# A nanobody interface with bacterial 4a-hydroxytetrahydrobiopterin dehydratase

Target, a bacterial 4a-hydroxytetrahydrobiopterin dehydratase: MLISPDEINKSLSNYGWKYNNNKITKSYSFNAYINGIDFVNRIAELAEKNNHHPDIYIGWCNVDISITSNDMGGVTTNCVNLGMGIDNIFEQIEQK

Starting nanobody (VHH): QLQLVESGGGLVQAGGSLRLSCTASGSTDIMGWFRQGPGKEREFVAVISVGTGRTYYVDSVKGRFTISRDNAKNTLYLQMNSLKSEDTAVYYCAANIFEDGFDYYWGKGTRVTVSS

This is the structural model for those sequences.
Amino acid sequence: MLISPDEINKSLSNYGWKYNNNKITKSYSFNAYINGIDFVNRIAELAEKNNHHPDIYIGWCNVDISITSNDMGGVTTNCVNLGMGIDNIFEQIEQK
Amino acid sequence: QLQLVESGGGLVQAGGSLRLSCTASGSTDIMGWFRQGPGKEREFVAVISVGTGRTYYVDSVKGRFTISRDNAKNTLYLQMNSLKSEDTAVYYCAANIFEDGFDYYWGKGTRVTVSS
């Protein structure tokens, strides 16, 4: 189901997610470049299993994530679920 | 198959409080509450990530409703304070297991009626 920015923006912004241009985005920083790559590989596994893929930009020790649903034409509850799964992966990597 | 059993619905006066519960039969990654008011589509209310404890609310309930989880009992709660007539709905427990995809498993629902 689609979610408008007026419905969820306060919760999203509390956890560093921005809701702009019909998508949600977040940037992640790492102490080592390879940790960003490990992050991306784990996201890819989650995305493939769920057939829901974010756009990923990999910079130096930084990964930018962008999520929308092209099929639904906007941000859905599944987009938020993917974002929550990505935050779980990040937390796991940072505890090492 | 994951089973979700809700309880705690009922009739309450406007301004009152109610606490909903939902017990899951197995491990979950996301749990939450959705609701469907009379003549309306089902809408998002609140979700919690089991792994991080992070909570997301529809803005209209933030500050009045609190989602929480007891990991030992595998039980989800929704504390509803300062209830309004527009909160009248059937409330559905929902859960997601990332290994099974992002679609939700659903409970049967529990009815909440807020009288003026």

The site spans helical target residues around E7–L12, L46–N50 and T77–E91, along with loop residues such as M1, Y15 and W17. Numbering is sequential along each chain and follows no antibody scheme. All structures and binding outcomes are computed, with no experimental measurement behind them. Each step mutates the current lead, the best design so far.

## Binder loops facing target Y15 and K49

With T55A and E99D, the binder is predicted to outperform the starting design. Binder A55 keeps the hydrogen bond to target Y15, which runs through the backbone and needs no threonine hydroxyl. The shorter D99 stops packing against target K49 but preserves their salt bridge. These contacts do not explain the gain. Both mutations carry forward.

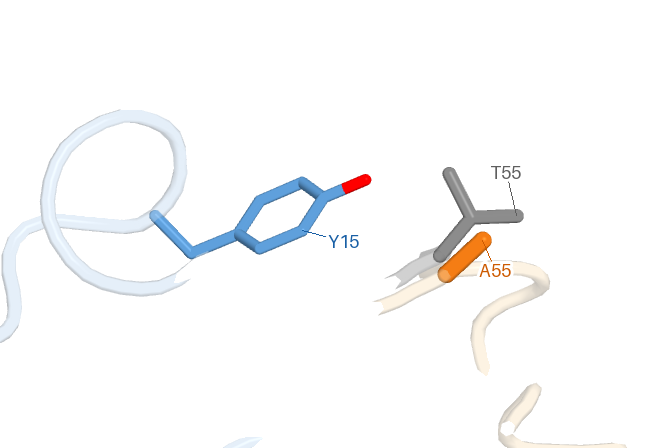
T55A beside target Y15, with the old side chain gray, the new one orange and target residues blue. Throughout, dashed lines are the polar contacts of just the one model drawn; the discussion ignores those that don't recur across predictions.

The predicted affinity conferred by N96L and F98S trails that of the current lead, and the pair is dropped. Binder position 96 only grazes target N81 either way. F98 lies against target L46 and G85 and makes a backbone hydrogen bond to N50, whereas serine merely brushes N50. Losing the ring plausibly loosens this loop, CDR3, where G101 also loses its bond to target N50.

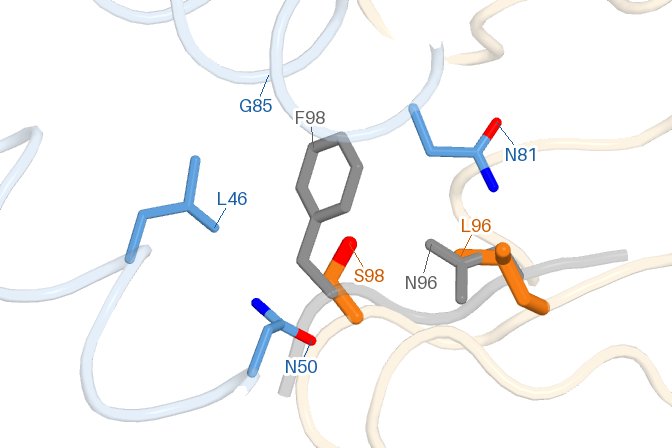
F98S and N96L with target L46, N50, N81 and G85.

## CDR2 and the surface around target M84

Carrying V47I and R54P, the binder is severely impaired in predicted binding relative to the current lead. In the lead, V47 rests on target M84, while R54 contacts target Y15 and forms salt bridges with D87 and E91. The variant has no reliable pose. Proline removes the charge and may distort CDR2, although the bulkier isoleucine could also contribute.

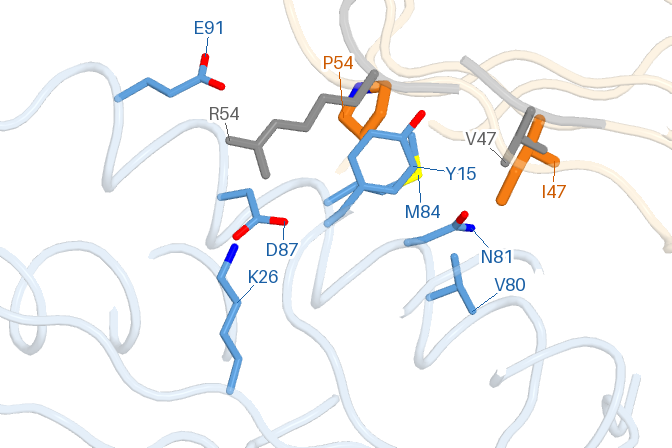
R54P and V47I with target Y15, M84, D87 and E91.

A variant bearing Y56M and D100N falls far below the current lead in modelled binding. Binder Y56 covers target S11, L12, Y15 and M84; methionine keeps the first two but trades the others for I3 and V80. N100 skims target N50, where aspartate had no stable contact. Binder D59 exchanges its backbone bond to target E7 for a salt bridge with K10, suggesting that the interface settles differently without the ring.

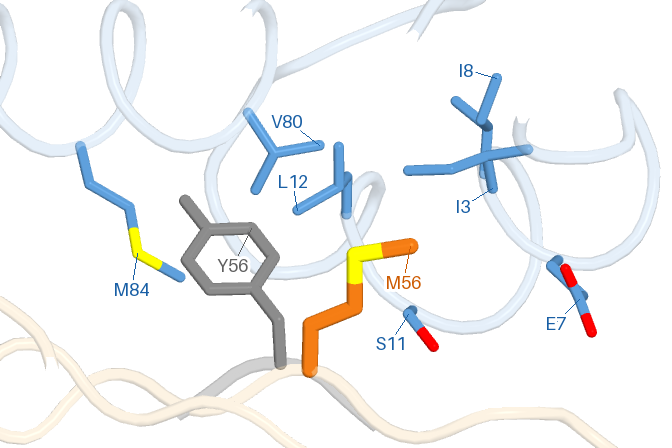
Y56M among target I3, S11, L12, V80 and M84.

With R54V and D103Q, the binder is expected to underperform the current lead. Valine still touches target Y15 but cannot form the salt bridges to D87 and E91, and Q103 gives up a marginal contact with target N78. A small side chain at binder position 54 may offer too little packing to replace the charge pairs.

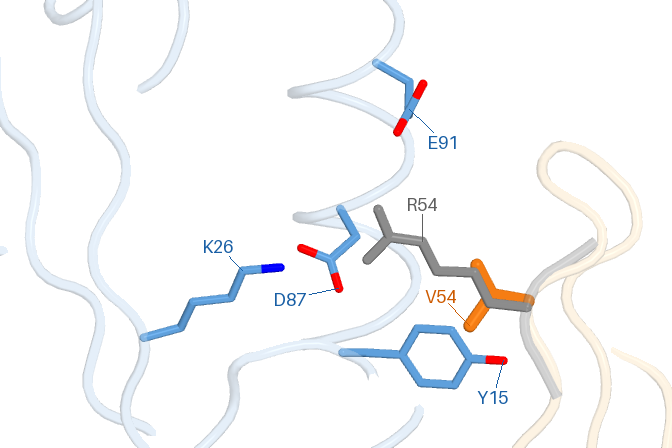
R54V with target Y15, K26, D87 and E91.

## The binder's aromatic residues and their neighbours

The computed affinity conferred by G101A and F102S roughly equals that of the current lead, which stays in place. Binder F102 contacts target L46, N50, H52, N78, N81 and L82, while serine holds none of them steadily. A101 loses the backbone bond to target N50 and only skirts K49–N51. The contacts do not explain why so much loss is tolerated.

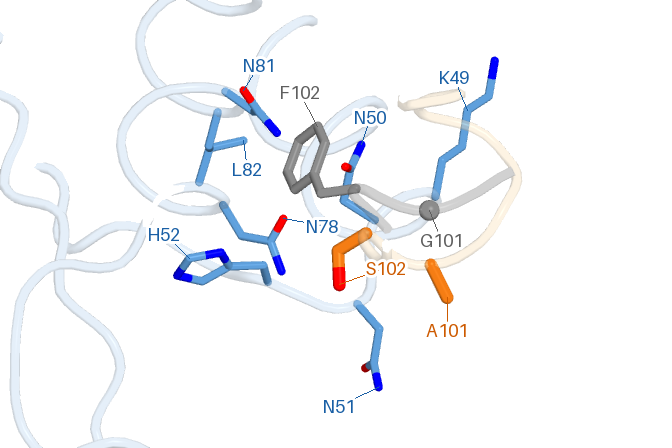
F102S and G101A with target K49, N50, H52, N81 and L82.

Carrying S49R and A55G, the binder is predicted to bind far more weakly than the current lead. The lead's S49 sits just within reach of target M84, and A55 bonds through its backbone to target Y15. The variant cannot be placed with confidence. Arginine may crowd a small space, and glycine may make the loop too flexible.

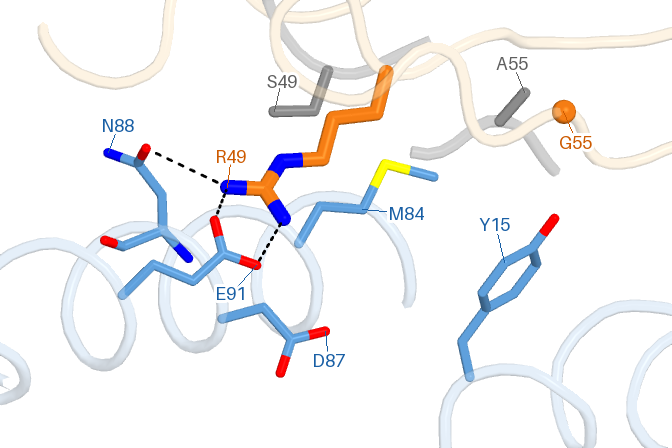
S49R and A55G with target Y15, M84, D87 and N88.

A variant combining Y56Q, F98S and F102S greatly underperforms the current lead in predicted binding, and its pose is uncertain. Polar side chains replace the rings that cover target L12 and M84, L46 and G85, and N81 and L82, respectively. Since F102S is tolerated alongside G101A, the other two mutations are the likelier causes.

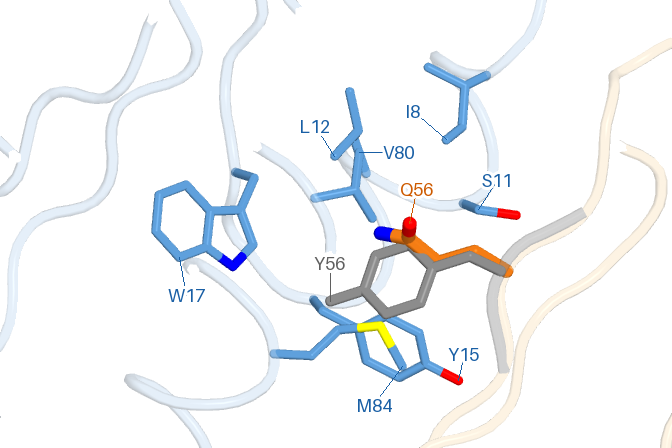
Y56Q, laid onto the earlier design's pose, with target S11, L12, Y15 and M84.

With I30M, Y56F and D99S, the binder is computed to perform far worse than the current lead. No dependable pose emerges. The mutations alter the branched side chain resting on target N81 and M84, remove the tyrosine hydroxyl, and delete the charge paired with target K49. Keeping a ring at binder position 56 is not sufficient in this combination.

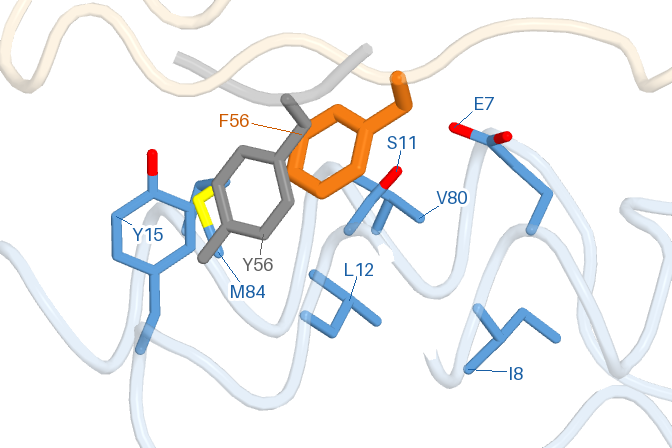
Y56F among target E7, S11, L12, Y15 and M84.

The modelled affinity conferred by Y56T and F102L lies far below that of the current lead, again without a trustworthy pose. Threonine is probably too short to span target S11, L12, Y15 and M84 as tyrosine does. Leucine remains hydrophobic but lacks the flat face that phenylalanine presents near target L46 and L82.

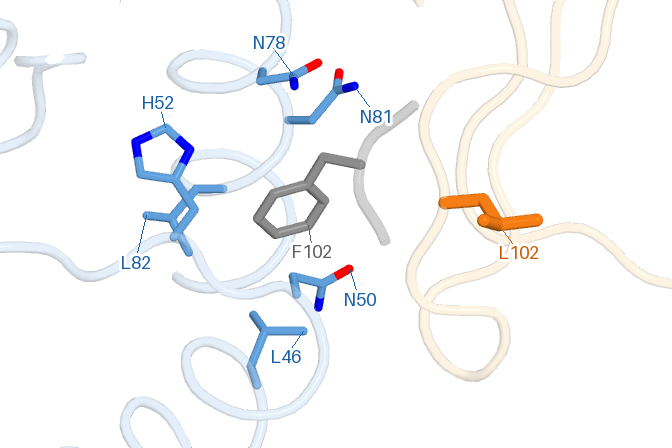
F102L, laid onto the earlier design's pose, with target L46, N50, N81 and L82.

Carrying I30M and F102L, the binder is greatly impaired in predicted binding compared with the current lead. Its placement is unresolved even though Y56 is intact. Binder I30 and F102 both contact target N81, so reshaping them together may disrupt a shared patch that hydrophobicity alone cannot maintain.

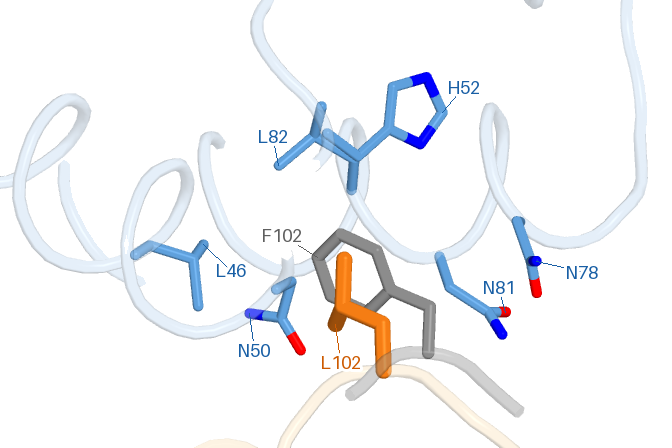
F102L with target L46, N50, H52, N78, N81 and L82.

## The surface from target W17 to N88

A variant bearing R54M and Y104W outperforms the current lead in modelled binding. Methionine gives up the salt bridges to target D87 and E91, removes a positive charge near K26, and nestles against L12, Y15, W17 and M84. W104 loses the tyrosine's hydrogen bond to target N81, and the pose shifts. A long nonpolar side chain may reach a patch that valine cannot, though neither mutation is tested alone. Both carry forward.

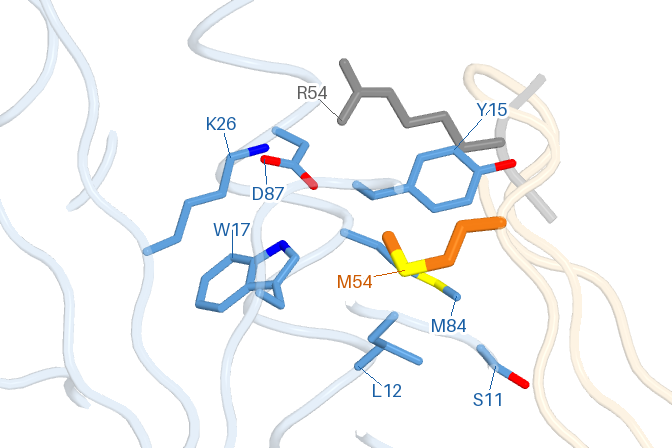
R54M with target L12, Y15, W17, K26, M84 and D87.

With F98W and W104N, the binder is predicted to perform like the current lead, which is retained. In the shifted pose F98 lies on target M84, G85 and N88; tryptophan keeps these and adds L46. Binder position 104 only brushes target N81 with either residue. Position 98 thus appears to accept a larger ring.

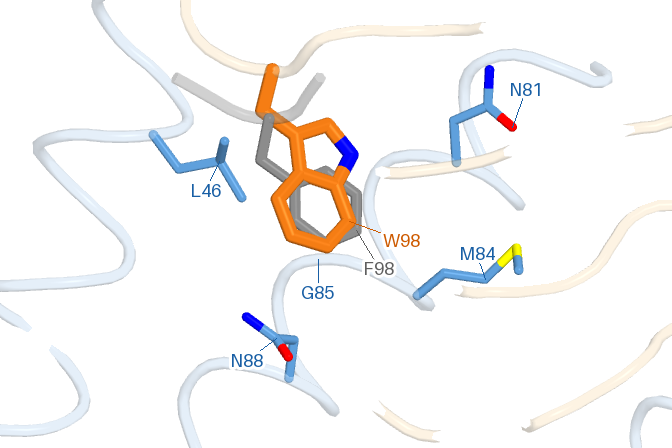
F98W with target L46, M84, G85 and N88.

The predicted affinity conferred by G51V, N96G and I97R exceeds that of the current lead, and all three carry forward. V51 adds packing against target N88, where glycine made no lasting contact, and binder V47 regains target M84. Binder positions 96 and 97 have no stable target contact before or after. The valine offers the most direct explanation, but an effect on CDR3 shape is also possible.

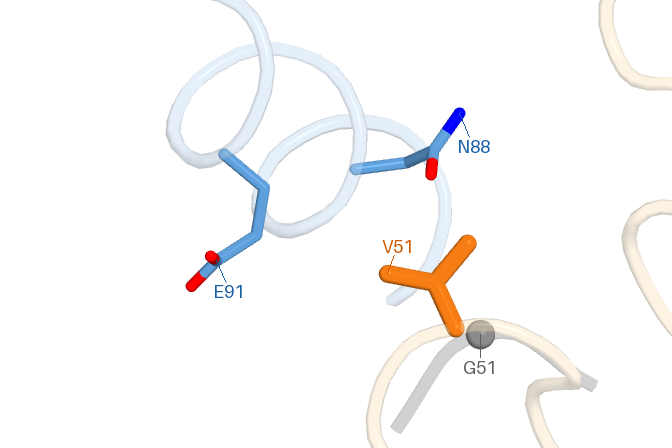
G51V beside target N88 and E91.

## The CDR2 tip and adjoining contacts

Carrying G53M and F102L, the binder is expected to bind much more weakly than the current lead. M53, like glycine, hardly reaches target Y15. L102 keeps target N50 and N81 but loses the hydrophobic L46 and L82. Given the earlier tolerance of serine at 102, lost packing may not be the whole cause; replacing glycine could also strain CDR2.

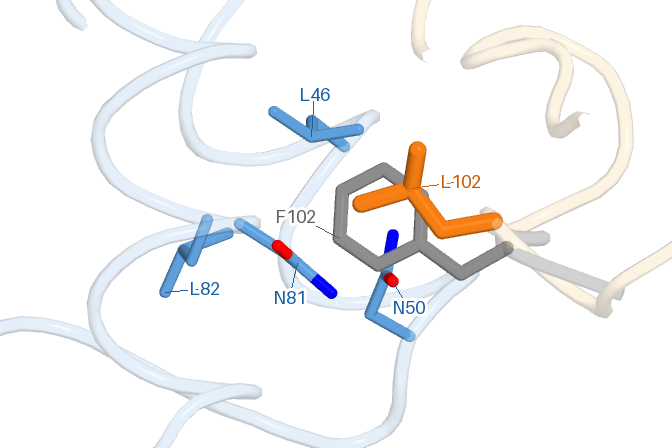
F102L with target L46, N50, N81 and L82.

A variant with G53A and Y56A falls far short of the current lead in computed binding. Binder Y56 now contacts target I3, E7, T77, V80 and M84 and hydrogen-bonds to N81. Alanine there makes only glancing contacts, while A53 stays at the edge of target Y15. Removing the ring probably leaves a gap, although the glycine change may add to the cost.

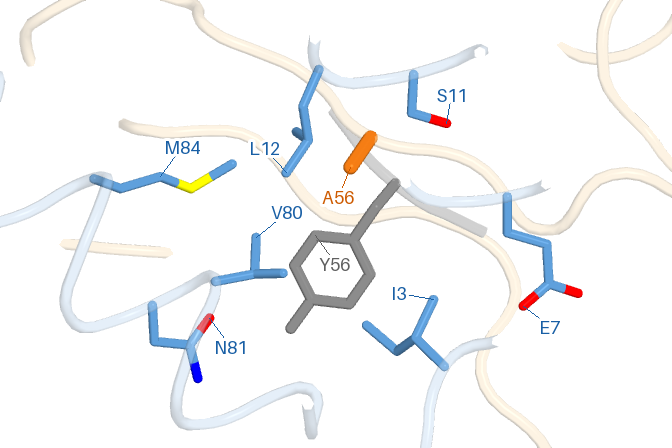
Y56A among target I3, E7, V80, N81 and M84.

With I30H and T52F, the binder is predicted to underperform the current lead by a wide margin, and no convincing pose is found. Histidine brings a polar ring to where I30 meets target N81 and M84. Phenylalanine adds bulk where T52 rests on target Y15. Either could spoil the fit.

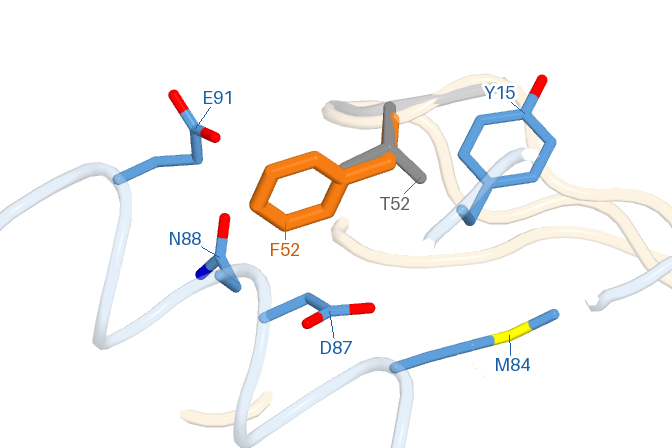
T52F, laid onto the earlier design's pose, with target Y15, M84, D87 and N88.

The modelled affinity conferred by V51R and M54K is far below that of the current lead. Positive charges replace the nonpolar groups on target N88 and on the L12, Y15, W17 and M84 patch, and the pose becomes unreliable. Although target D87 and E91 are nearby, the cost of burying charge may outweigh any attraction.

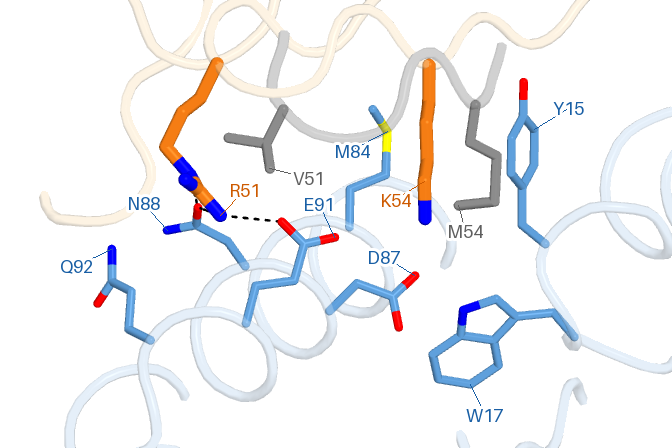
M54K and V51R with target Y15, W17, M84, D87, N88 and E91.

## The whole interface

The best design carries G51V, R54M, T55A, N96G, I97R, E99D and Y104W. Its interface is confidently modelled, and it is predicted to bind far better than the starting nanobody.

Final sequence: QLQLVESGGGLVQAGGSLRLSCTASGSTDIMGWFRQGPGKEREFVAVISVVTGMAYYVDSVKGRFTISRDNAKNTLYLQMNSLKSEDTAVYYCAAGRFDDGFDWYWGKGTRVTVSS

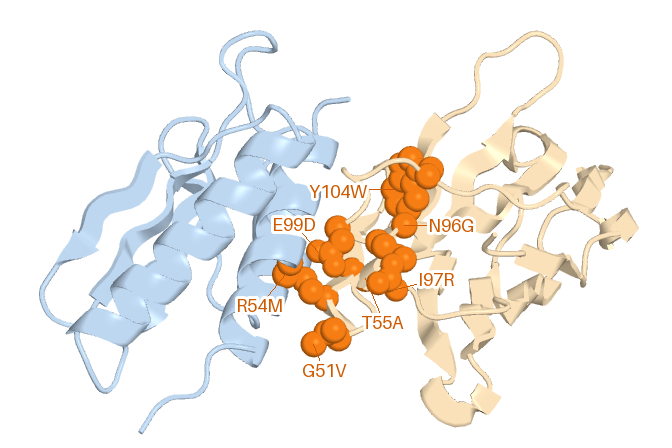
The final complex, with the target pale blue, the binder pale orange and side chains that differ from the start as orange spheres.

The predictions favor nonpolar packing centred on target M84. On the binder, this means methionine at 54 reaching target L12, Y15 and W17, tyrosine at 56 bonding to target N81, and an aromatic ring at 98 over target G85. Branched I30, V47 and V51 complete the packing around target M84 and N88, while an acidic residue at 99 pairs with target K49. Binder F102 covers target L46 and L82, although serine is tolerated there alongside G101A. Position 104 appears permissive.

The predictions disfavor variants that replace binder Y56 or I30, or that place serine at 98, leucine at 102, or proline, valine or lysine at 54. They also disfavor added bulk at 49, 52 or 53 and arginine at 51. Because every mutation is assessed together with others, these preferences are inferences from combinations.